# Antibody swaps against a bacterial NTP-binding protein

The target is an NTP-binding protein from Gammaproteobacteria, or possibly one domain of it. The binding site spans an arginine-rich stretch near the N-terminus, adjoining strands and loops, and the face of a helix.

Target sequence: MTKRPERAPRTIALRGDLTAREVPGRYAESLAWRRANALPVAVDLAGVGRTDSSVLALLLEWQAWAHASGTAIEFHNPPAALKTFASLSAASPLLGWPEDTPASQG

Starting antibody Fv: VH: QVQLVESGGGSVQPGRSLRLSCEASGFTFSDYYMHWVRQPPGKGLEWVSSISTDGGRTAYADSVKGRFTISRDNARNSLYLQMNSLRLEDTAFYYCAKEDEDDDGFTYYLAYWGQGTLVTVSS VL: QSVLTQPPSASGTPGQRVTISCSGSSSNIGGNDVYWYQQLPGTAPKLLIYRDDERASGVPDRFSGSRSGTSASLAISGLRSEDEADYYCAATDFSSGARFVFGTGTKVTVL

Here is the predicted structure of the unmutated complex.
Amino acid sequence: MTKRPERAPRTIALRGDLTAREVPGRYAESLAWRRANALPVAVDLAGVGRTDSSVLALLLEWQAWAHASGTAIEFHNPPAALKTFASLSAASPLLGWPEDTPASQG
Amino acid sequence: QVQLVESGGGSVQPGRSLRLSCEASGFTFSDYYMHWVRQPPGKGLEWVSSISTDGGRTAYADSVKGRFTISRDNARNSLYLQMNSLRLEDTAFYYCAKEDEDDDGFTYYLAYWGQGTLVTVSS
Amino acid sequence: QSVLTQPPSASGTPGQRVTISCSGSSSNIGGNDVYWYQQLPGTAPKLLIYRDDERASGVPDRFSGSRSGTSASLAISGLRSEDEADYYCAATDFSSGARFVFGTGTKVTVL
Repeated sequence: MTKRPERAPRTIALRGDLTAREVPGRYAESLAWRRANALPVAVDLAGVGRTDSSVLALLLEWQAWAHASGTAIEFHNPPAALKTFASLSAASPLLGWPEDTPASQG
Repeated sequence: QVQLVESGGGSVQPGRSLRLSCEASGFTFSDYYMHWVRQPPGKGLEWVSSISTDGGRTAYADSVKGRFTISRDNARNSLYLQMNSLRLEDTAFYYCAKEDEDDDGFTYYLAYWGQGTLVTVSS
Repeated sequence: QSVLTQPPSASGTPGQRVTISCSGSSSNIGGNDVYWYQQLPGTAPKLLIYRDDERASGVPDRFSGSRSGTSASLAISGLRSEDEADYYCAATDFSSGARFVFGTGTKVTVL
């Protein structure tokens, strides 16, 4: 039986505007996860404001890291715009989102 | 020294309204999410509401949606809770709580709490 | 809305070890950090443990926390009379509109 890591898996939150302006900084901060072999198990997007398609590149990169380690990241509460970007780019399955999903938060 | 001071509590009849205030000091108020948490006397804690740094995003517990409105005035370092259509089950101490960001830049928790103000709803 | 389940009480004599359980679900403890708060009689809650097992500033090392699966635990070793308080676990929960969920609370009594 494999012992759990000393730090338990966790959810992180992204907040505020998350466009090409902010994405490089978030990516740079996330490199600490790779160095520590401590990827999050989930990302909460409920606090994200304005977004653009650069966010997809960030989330897909994180999912690629997880898949390489034999796991997956759950992406929760995406804004409607981001779900649309993912659908148009055929990325929805990799992010765990239903394709052609109506705007969320009913 | 973070300080949070709640006020505006009191006794009211069901169906009436109250407005709670929380005055903050010791930190840059506009940089942090703020929360209301309540505790019925002799019972446990219940998260009530949160508000983003600029006030543009709010969230509410299902038990208070449509009746309570959180707001903030960053120029006055003040947080507010407008409580309408009060019910017996809204009787509680109401705490103002400051959120902090963890060193990882991605996780958040309720680090500092005020002493609370009592709201009593009774016939 | 989700709630985290704790035993309503726990007790011990000075010097003993007391453990408090906290049970949740996959949408809270299963994927989120767990926090513990101490509430002394007549006062507001105070942060005790954050990130499952890290002590807040000024918290003695006789307090320790852990998380496994959808459950968490707080242990108080070397129990002292000043530890008599209510203890609450908390976590975020992203399955509903609630930002944080709290445990039902455990009253610790020192005999």

Every structure and binding effect described here is computed, not measured. Antibody residues carry H: for the heavy chain or L: for the light chain, while target residues have no prefix. Numbering runs sequentially along each chain.

At the start, CDR-H3 lies along the target's T11–A13 strand and reaches the helix bearing R26 and W33. CDR-H2 meets the loop around G47, and CDR-L1 meets T11. Each trial modifies the working design, the best found up to that point, and is compared with it.

## Trial 1: H:E99R/H:F106W

What happens when CDR-H3 has a charge reversed and a ring enlarged? The variant is predicted to bind far worse, and both swaps are dropped.

H:E99 normally forms a salt bridge with R15. H:F106 nestles among I12, L14, R26, E29 and W33, and its backbone hydrogen-bonds to that of A13. The variant cannot be placed reliably. Arginine could repel R15 and tryptophan could overfill the pocket, but the two effects cannot be separated.

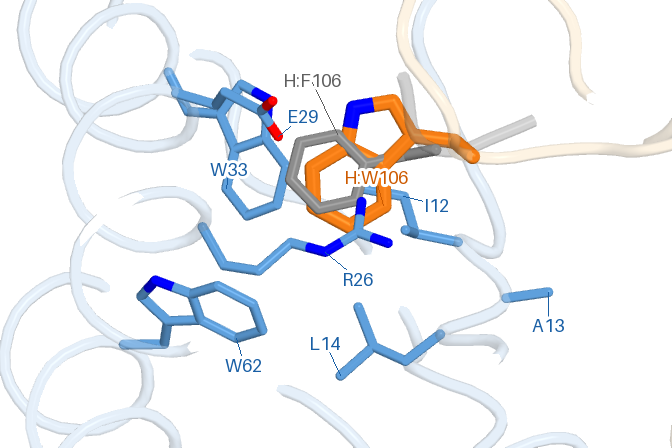
H:F106W is shown near I12, L14, R26, E29 and W33, with the old side chain gray, the new one orange and target residues blue. Only one of the repeated predictions is pictured each time, with dashes for its possible hydrogen bonds; the description keeps to bonds found in a majority of the models.

## Trial 2: L:G31R/L:T92W

How do larger side chains in CDR-L1 and CDR-L3 fare? The pair is predicted to boost binding and enters the working design.

L:R31 preserves the glycine's backbone hydrogen bonds with T11 and adds a salt bridge to E74. L:W92 just grazes R15, where threonine had no lasting target contact. Elsewhere, H:R57 gains contact with A46 and L:F94 leaves H76. The salt bridge is a plausible source of the gain, though neither swap is tested alone.

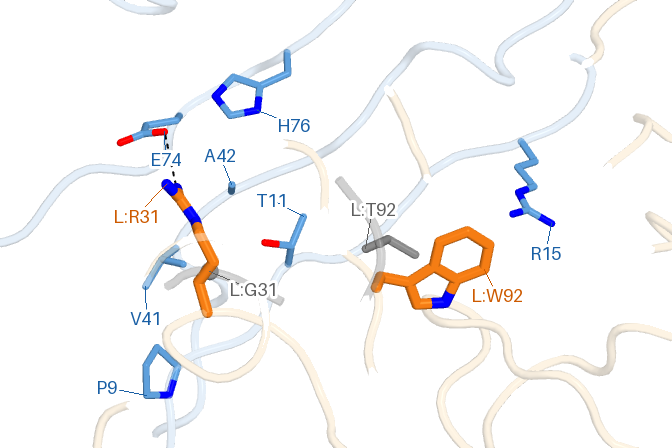
L:G31R/L:T92W is shown with target residues including T11, R15 and E74.

## Trial 3: L:N32R

What does a second arginine do next door in CDR-L1? This swap is predicted to diminish binding sharply and is discarded.

L:N32 hydrogen-bonds to T11, whereas arginine only rests against it. Beyond that lost bond, a long, positive side chain may sit poorly so near R10.

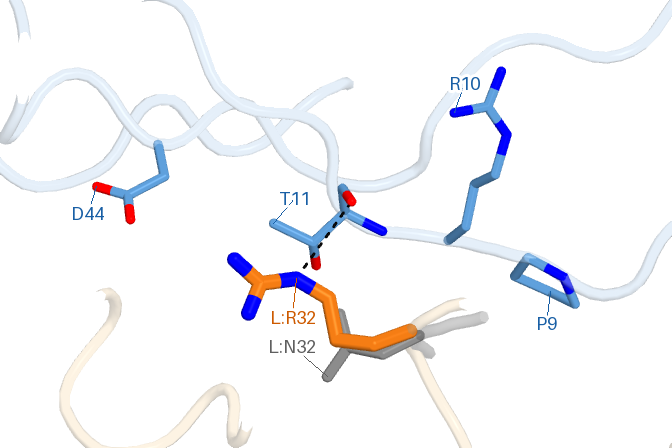
L:N32R is shown beside P9, R10, T11 and D44.

## Trial 4: H:R57I/L:N32Q

What follows from isoleucine in CDR-H2 and a longer amide in CDR-L1? The variant underperforms in silico, so the working design stands.

H:R57 hydrogen-bonds to the backbone of A46 and V48 and lies against A46 and G47. Isoleucine has no side-chain donor and keeps only the G47 contact. Since L:Q32 still bonds to T11, the heavy-chain swap is the likelier cause, though the extra length of glutamine may also matter.

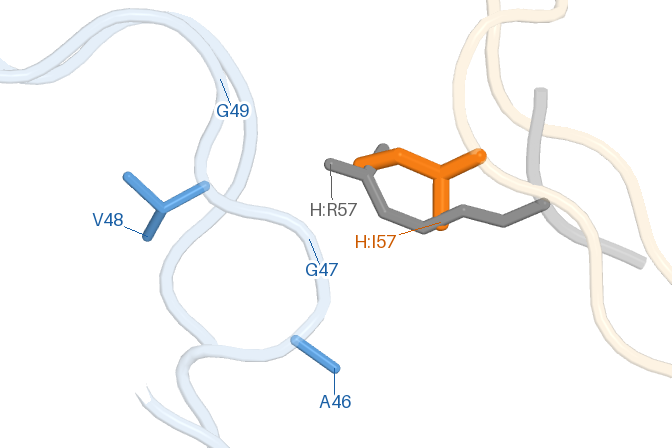
H:R57I is shown against the loop from A46 to G49.

## Trial 5: H:D103S

Does it matter if CDR-H3 gives up one acidic residue? The modelled interface improves, and H:S103 is kept.

Neither aspartate nor serine holds a steady target contact here, so direct contacts do not explain the gain. A salt bridge does appear elsewhere, between L:D53 and R7. Removing a charge from this crowded acidic loop may let the interface settle differently.

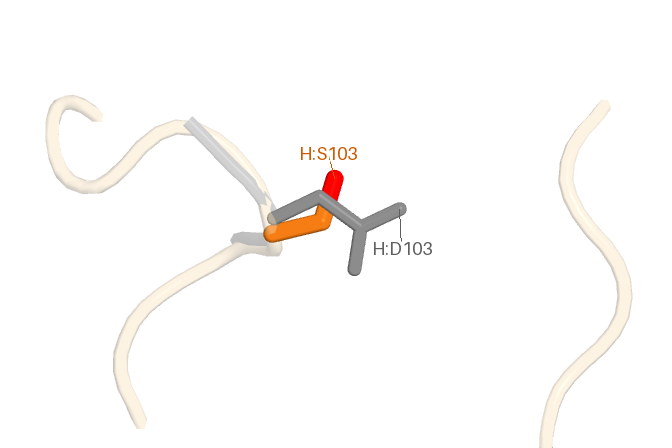
H:D103S is shown with no target residue close enough to draw.

## Trial 6: H:Y108E

Can an acid replace a tyrosine beside a target arginine? The swap is predicted to be very harmful and is rejected.

H:Y108 lies against R15, and with glutamate no dependable binding arrangement emerges. Although the charges are complementary, R15 already has an acidic partner in H:E99. The broad aromatic face probably supplies support that glutamate cannot.

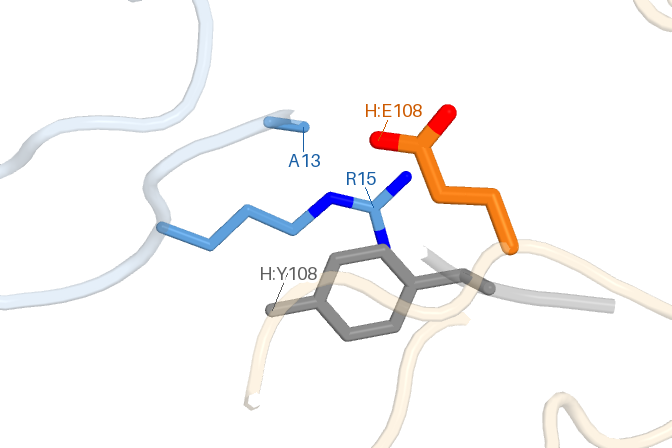
H:Y108E is shown near A13 and R15, with the variant laid onto the earlier design's pose.

## Trial 7: H:T107N/L:N32L

What if one position gains an amide while another loses one? The modelled interface deteriorates severely, and neither swap is retained.

In the working design, H:T107 hydrogen-bonds to R10 and touches I12, while L:N32 bonds to T11. The variant's placement is too uncertain to read contacts from. Asparagine lacks threonine's branched shape and leucine lacks asparagine's polarity, so either might disturb the fit along this strand.

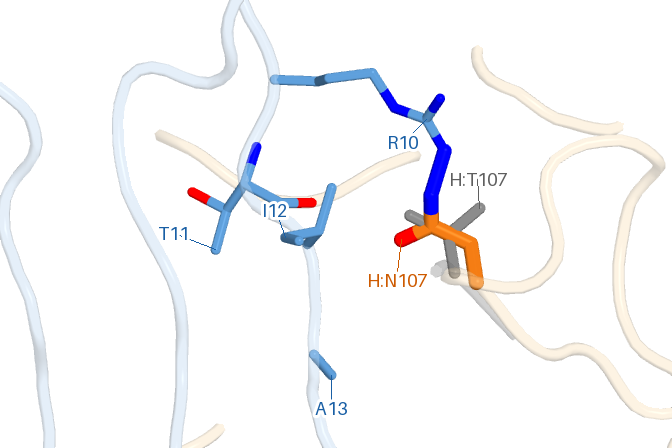
H:T107N is shown alongside R10, T11, I12 and A13.

## Trial 8: H:D102T/H:Y108E

How does glutamate at H:108 behave when a nearby acid is removed? This combination is predicted to bind much worse and is set aside.

The R15 contact of H:Y108 and the faint R10 contact of H:D102 give way to an unresolved arrangement. H:Y108E alone suffices for such a loss, as trial 6 shows. H:D102T does not rescue it, and its own effect remains unknown.

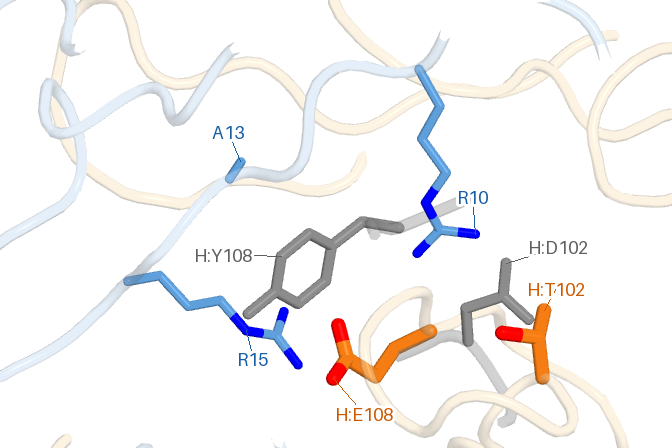
H:D102T/H:Y108E is shown with R10, A13 and R15.

## Trial 9: L:R31L/L:R51E

What comes of trading two light-chain arginines for leucine and glutamate? The pair underperforms badly in silico and is dropped.

L:L31 keeps the backbone pairing with T11 but loses the other hydrogen bond to it and the E74 salt bridge. L:R51 touches R10 and sits near R7 despite their like charges, yet glutamate engages neither. The bonds from H:T107 and L:D33 to R10, and from L:D53 to R7, also vanish. Removing an apparent repulsion does not guarantee a new attraction, though either swap could drive this loss.

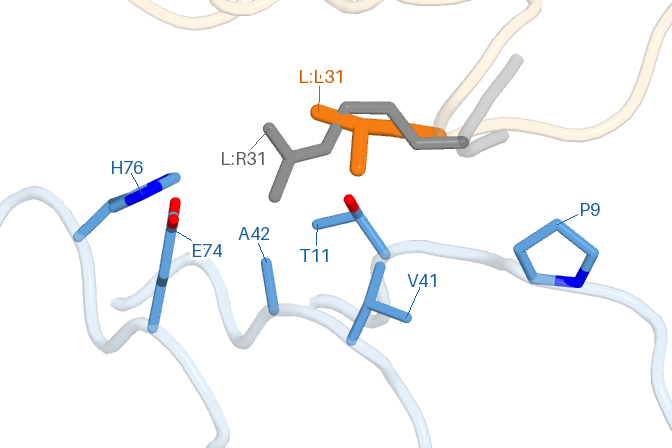
L:R31L is shown with target residues including T11, V41 and E74.

## Trial 10: H:Y33Q/L:A98S

How do glutamine in CDR-H1 and serine in CDR-L3 affect the fit? Together they are predicted to be helpful, and both are carried forward.

H:Q33 lies against R15 as tyrosine did and adds a hydrogen bond to it. L:S98 uses its hydroxyl to bond with D44, where alanine had no steady contact. H:R57 also gains bonds to the backbone of L45 and N77, while H:T107 slips off I12 and H:D54 approaches the like-charged D17. The added hydrogen bonds probably outweigh those costs, but the credit belongs to the pair.

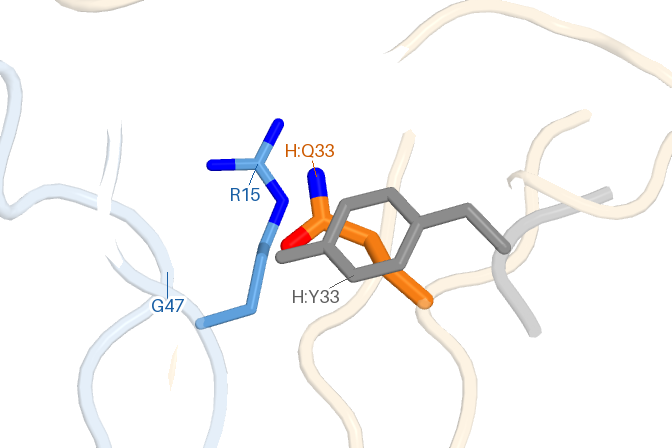
H:Y33Q is shown with R15 and G47.

## Trial 11: H:G105A/L:R51Y

What is the effect of an added methyl in CDR-H3 and a ring in CDR-L2? These swaps are predicted to diminish binding greatly and are abandoned.

Beforehand, the H:G105 backbone hydrogen-bonds to R26, and L:R51 sits near R7 and R10. Afterward, no trustworthy complex emerges. The loop may need glycine's small size or backbone freedom, but the tyrosine could equally be responsible.

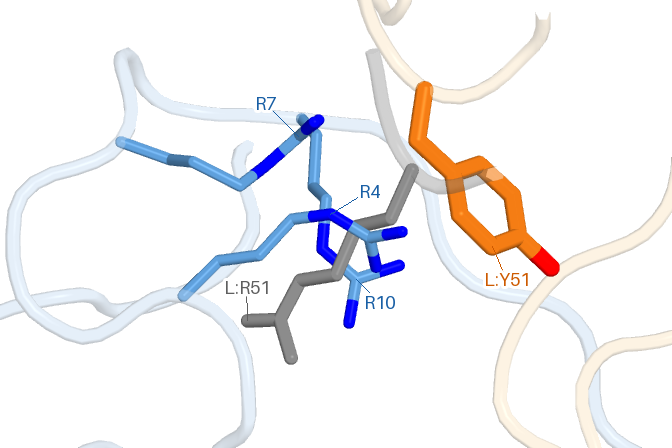
L:R51Y is shown near R4, R7 and R10.

## Trial 12: L:R31S/L:W92L

What happens with smaller side chains at the positions changed in trial 2? The variant is predicted to bind far worse, so L:R31 and L:W92 stay.

Serine retains the backbone pairing with T11 but loses the additional hydrogen bond and the E74 salt bridge. L:L92 brushes R15 much as tryptophan does. The visible losses point to L:31, although tryptophan could also support the antibody's own structure.

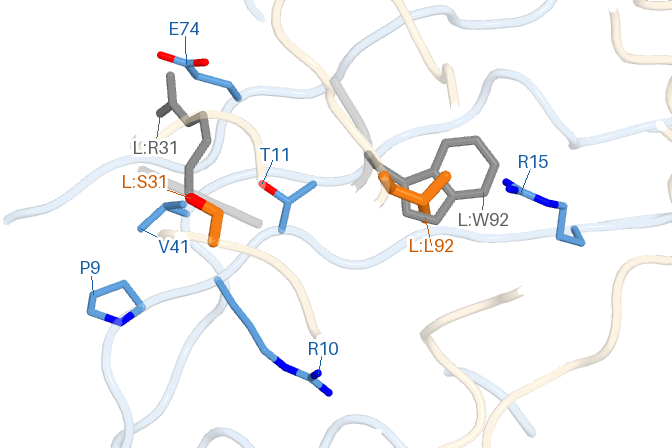
L:R31S/L:W92L is shown with target residues including T11, R15 and E74.

## Trial 13: L:R51A/L:F94W

How does trimming CDR-L2 combine with enlarging CDR-L3? The modelled interface deteriorates markedly, and the working design is unchanged.

L:W94 keeps phenylalanine's contacts with T11 and D44, reaches A42 and H76, and hydrogen-bonds to D44. L:A51 loses arginine's proximity to R7 and R10. Meanwhile, H:D104 switches its salt bridge from R10 to R4, H:T107 releases R10, H:F106 leaves S30, and L:R67 nears the like-charged R10. Disruption around R10 may outweigh the richer local contacts, whichever swap causes it.

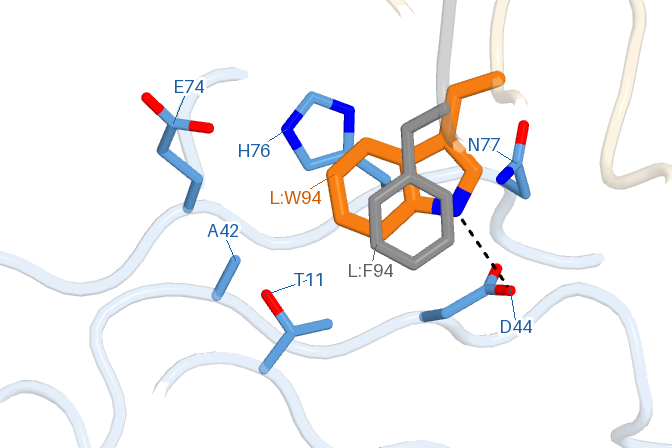
L:F94W is shown with target residues including T11, A42, D44 and H76.

## Trial 14: H:Y108S/L:R31Y

What if tyrosine is removed from CDR-H3 and introduced in CDR-L1? The combination is predicted to be highly harmful and is not kept.

No reliable binding geometry is found. Serine cannot cover A13 and R15 as H:Y108 does, and tyrosine cannot reproduce the salt bridge from L:R31 to E74. Both explanations agree with earlier trials, but neither is isolated here.

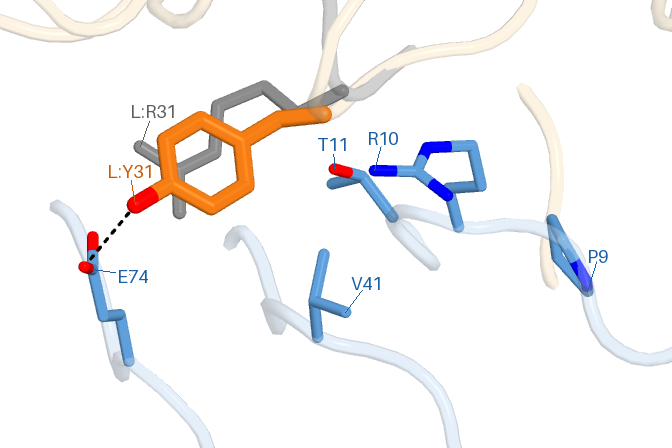
L:R31Y is shown with target residues including T11, V41 and E74.

## Trial 15: L:G30Q/L:F94E

How do polar side chains fare in place of glycine and phenylalanine? The variant outperforms the working design in silico and replaces it.

L:Q30 only skims P9, as glycine did. L:E94 exchanges phenylalanine's contacts with T11 and D44 for a hydrogen bond to T11. L:R31 gains contact with V41, while L:N32 loses its T11 bond, which is evidently dispensable in this setting. Glutamate may suit the T11 hydroxyl better than a ring does, though glutamine could contribute indirectly.

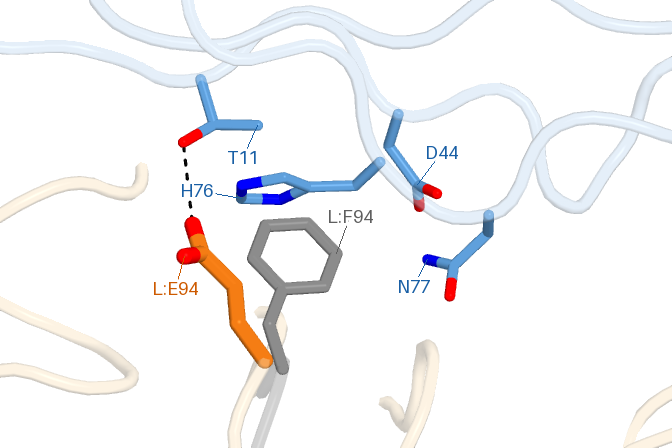
L:F94E is shown near T11, D44, H76 and N77.

## Trial 16: L:D33N

What changes when an aspartate facing R10 becomes neutral? The swap is predicted to be harmless but no clear help, so L:D33 remains.

Asparagine trades the salt bridge and close contact with R10 for hydrogen bonds to R7 and R10. H:D102, H:D104 and H:T107 lose their bonds to R10. In exchange, salt bridges form from L:D52 to R10, L:E54 to R4 and H:E101 to R26. These gains and losses appear to cancel.

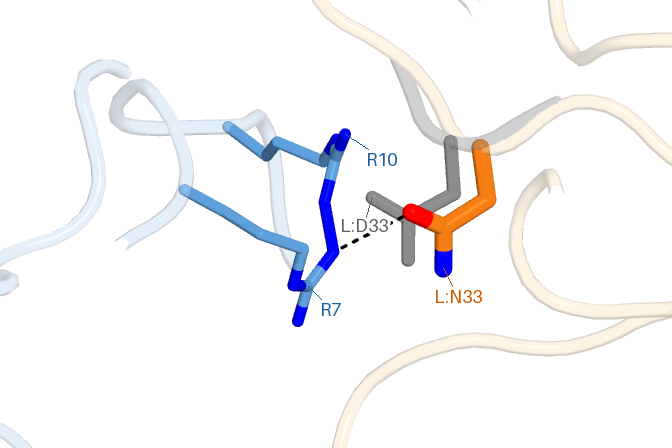
L:D33N is shown beside R7 and R10.

## The final design

The best design comes from trial 15 and carries H:Y33Q/H:D103S/L:G30Q/L:G31R/L:T92W/L:F94E/L:A98S. It is predicted to bind far better than the starting antibody, and its interface is modelled with confidence.

Final antibody Fv: VH: QVQLVESGGGSVQPGRSLRLSCEASGFTFSDYQMHWVRQPPGKGLEWVSSISTDGGRTAYADSVKGRFTISRDNARNSLYLQMNSLRLEDTAFYYCAKEDEDSDGFTYYLAYWGQGTLVTVSS VL: QSVLTQPPSASGTPGQRVTISCSGSSSNIQRNDVYWYQQLPGTAPKLLIYRDDERASGVPDRFSGSRSGTSASLAISGLRSEDEADYYCAAWDESSGSRFVFGTGTKVTVL

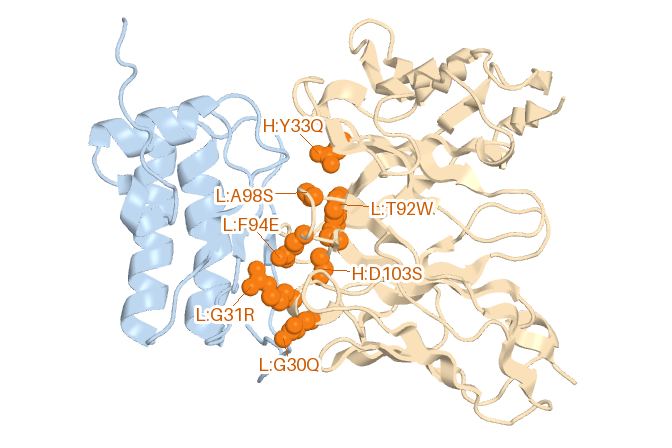
The final complex is shown with the target pale blue, the binder pale orange and side chains that differ from the start as orange spheres.

## What this target wants from a binder

The predictions favor keeping the core of CDR-H3: glycine at H:105 beside R26, phenylalanine at H:106 between strand and helix, threonine at H:107 by R10 and I12, and an aromatic ring at H:108 over A13 and R15. Of these, only H:108 is tested alone.

Around that core, they favor polar partners matched to the target. R15 takes an acid at H:99 and an amide at H:33. R10 takes acids at H:102, H:104 and L:33, though the last can be asparagine. Arginine at L:31 reaches E74, and arginine at H:57 bonds to the backbone around V48. Hydrogen-bonding side chains at L:94 and L:98 suit T11 and D44, while serine is preferred to aspartate at H:103.

The predictions argue against glutamate at H:108 and arginine at L:32. They also suggest caution over a positive charge at H:99 or replacing L:R31 or L:R51, although those changes are only tested in pairs. Charge matching and extra contacts appear to help only when the surrounding fit survives.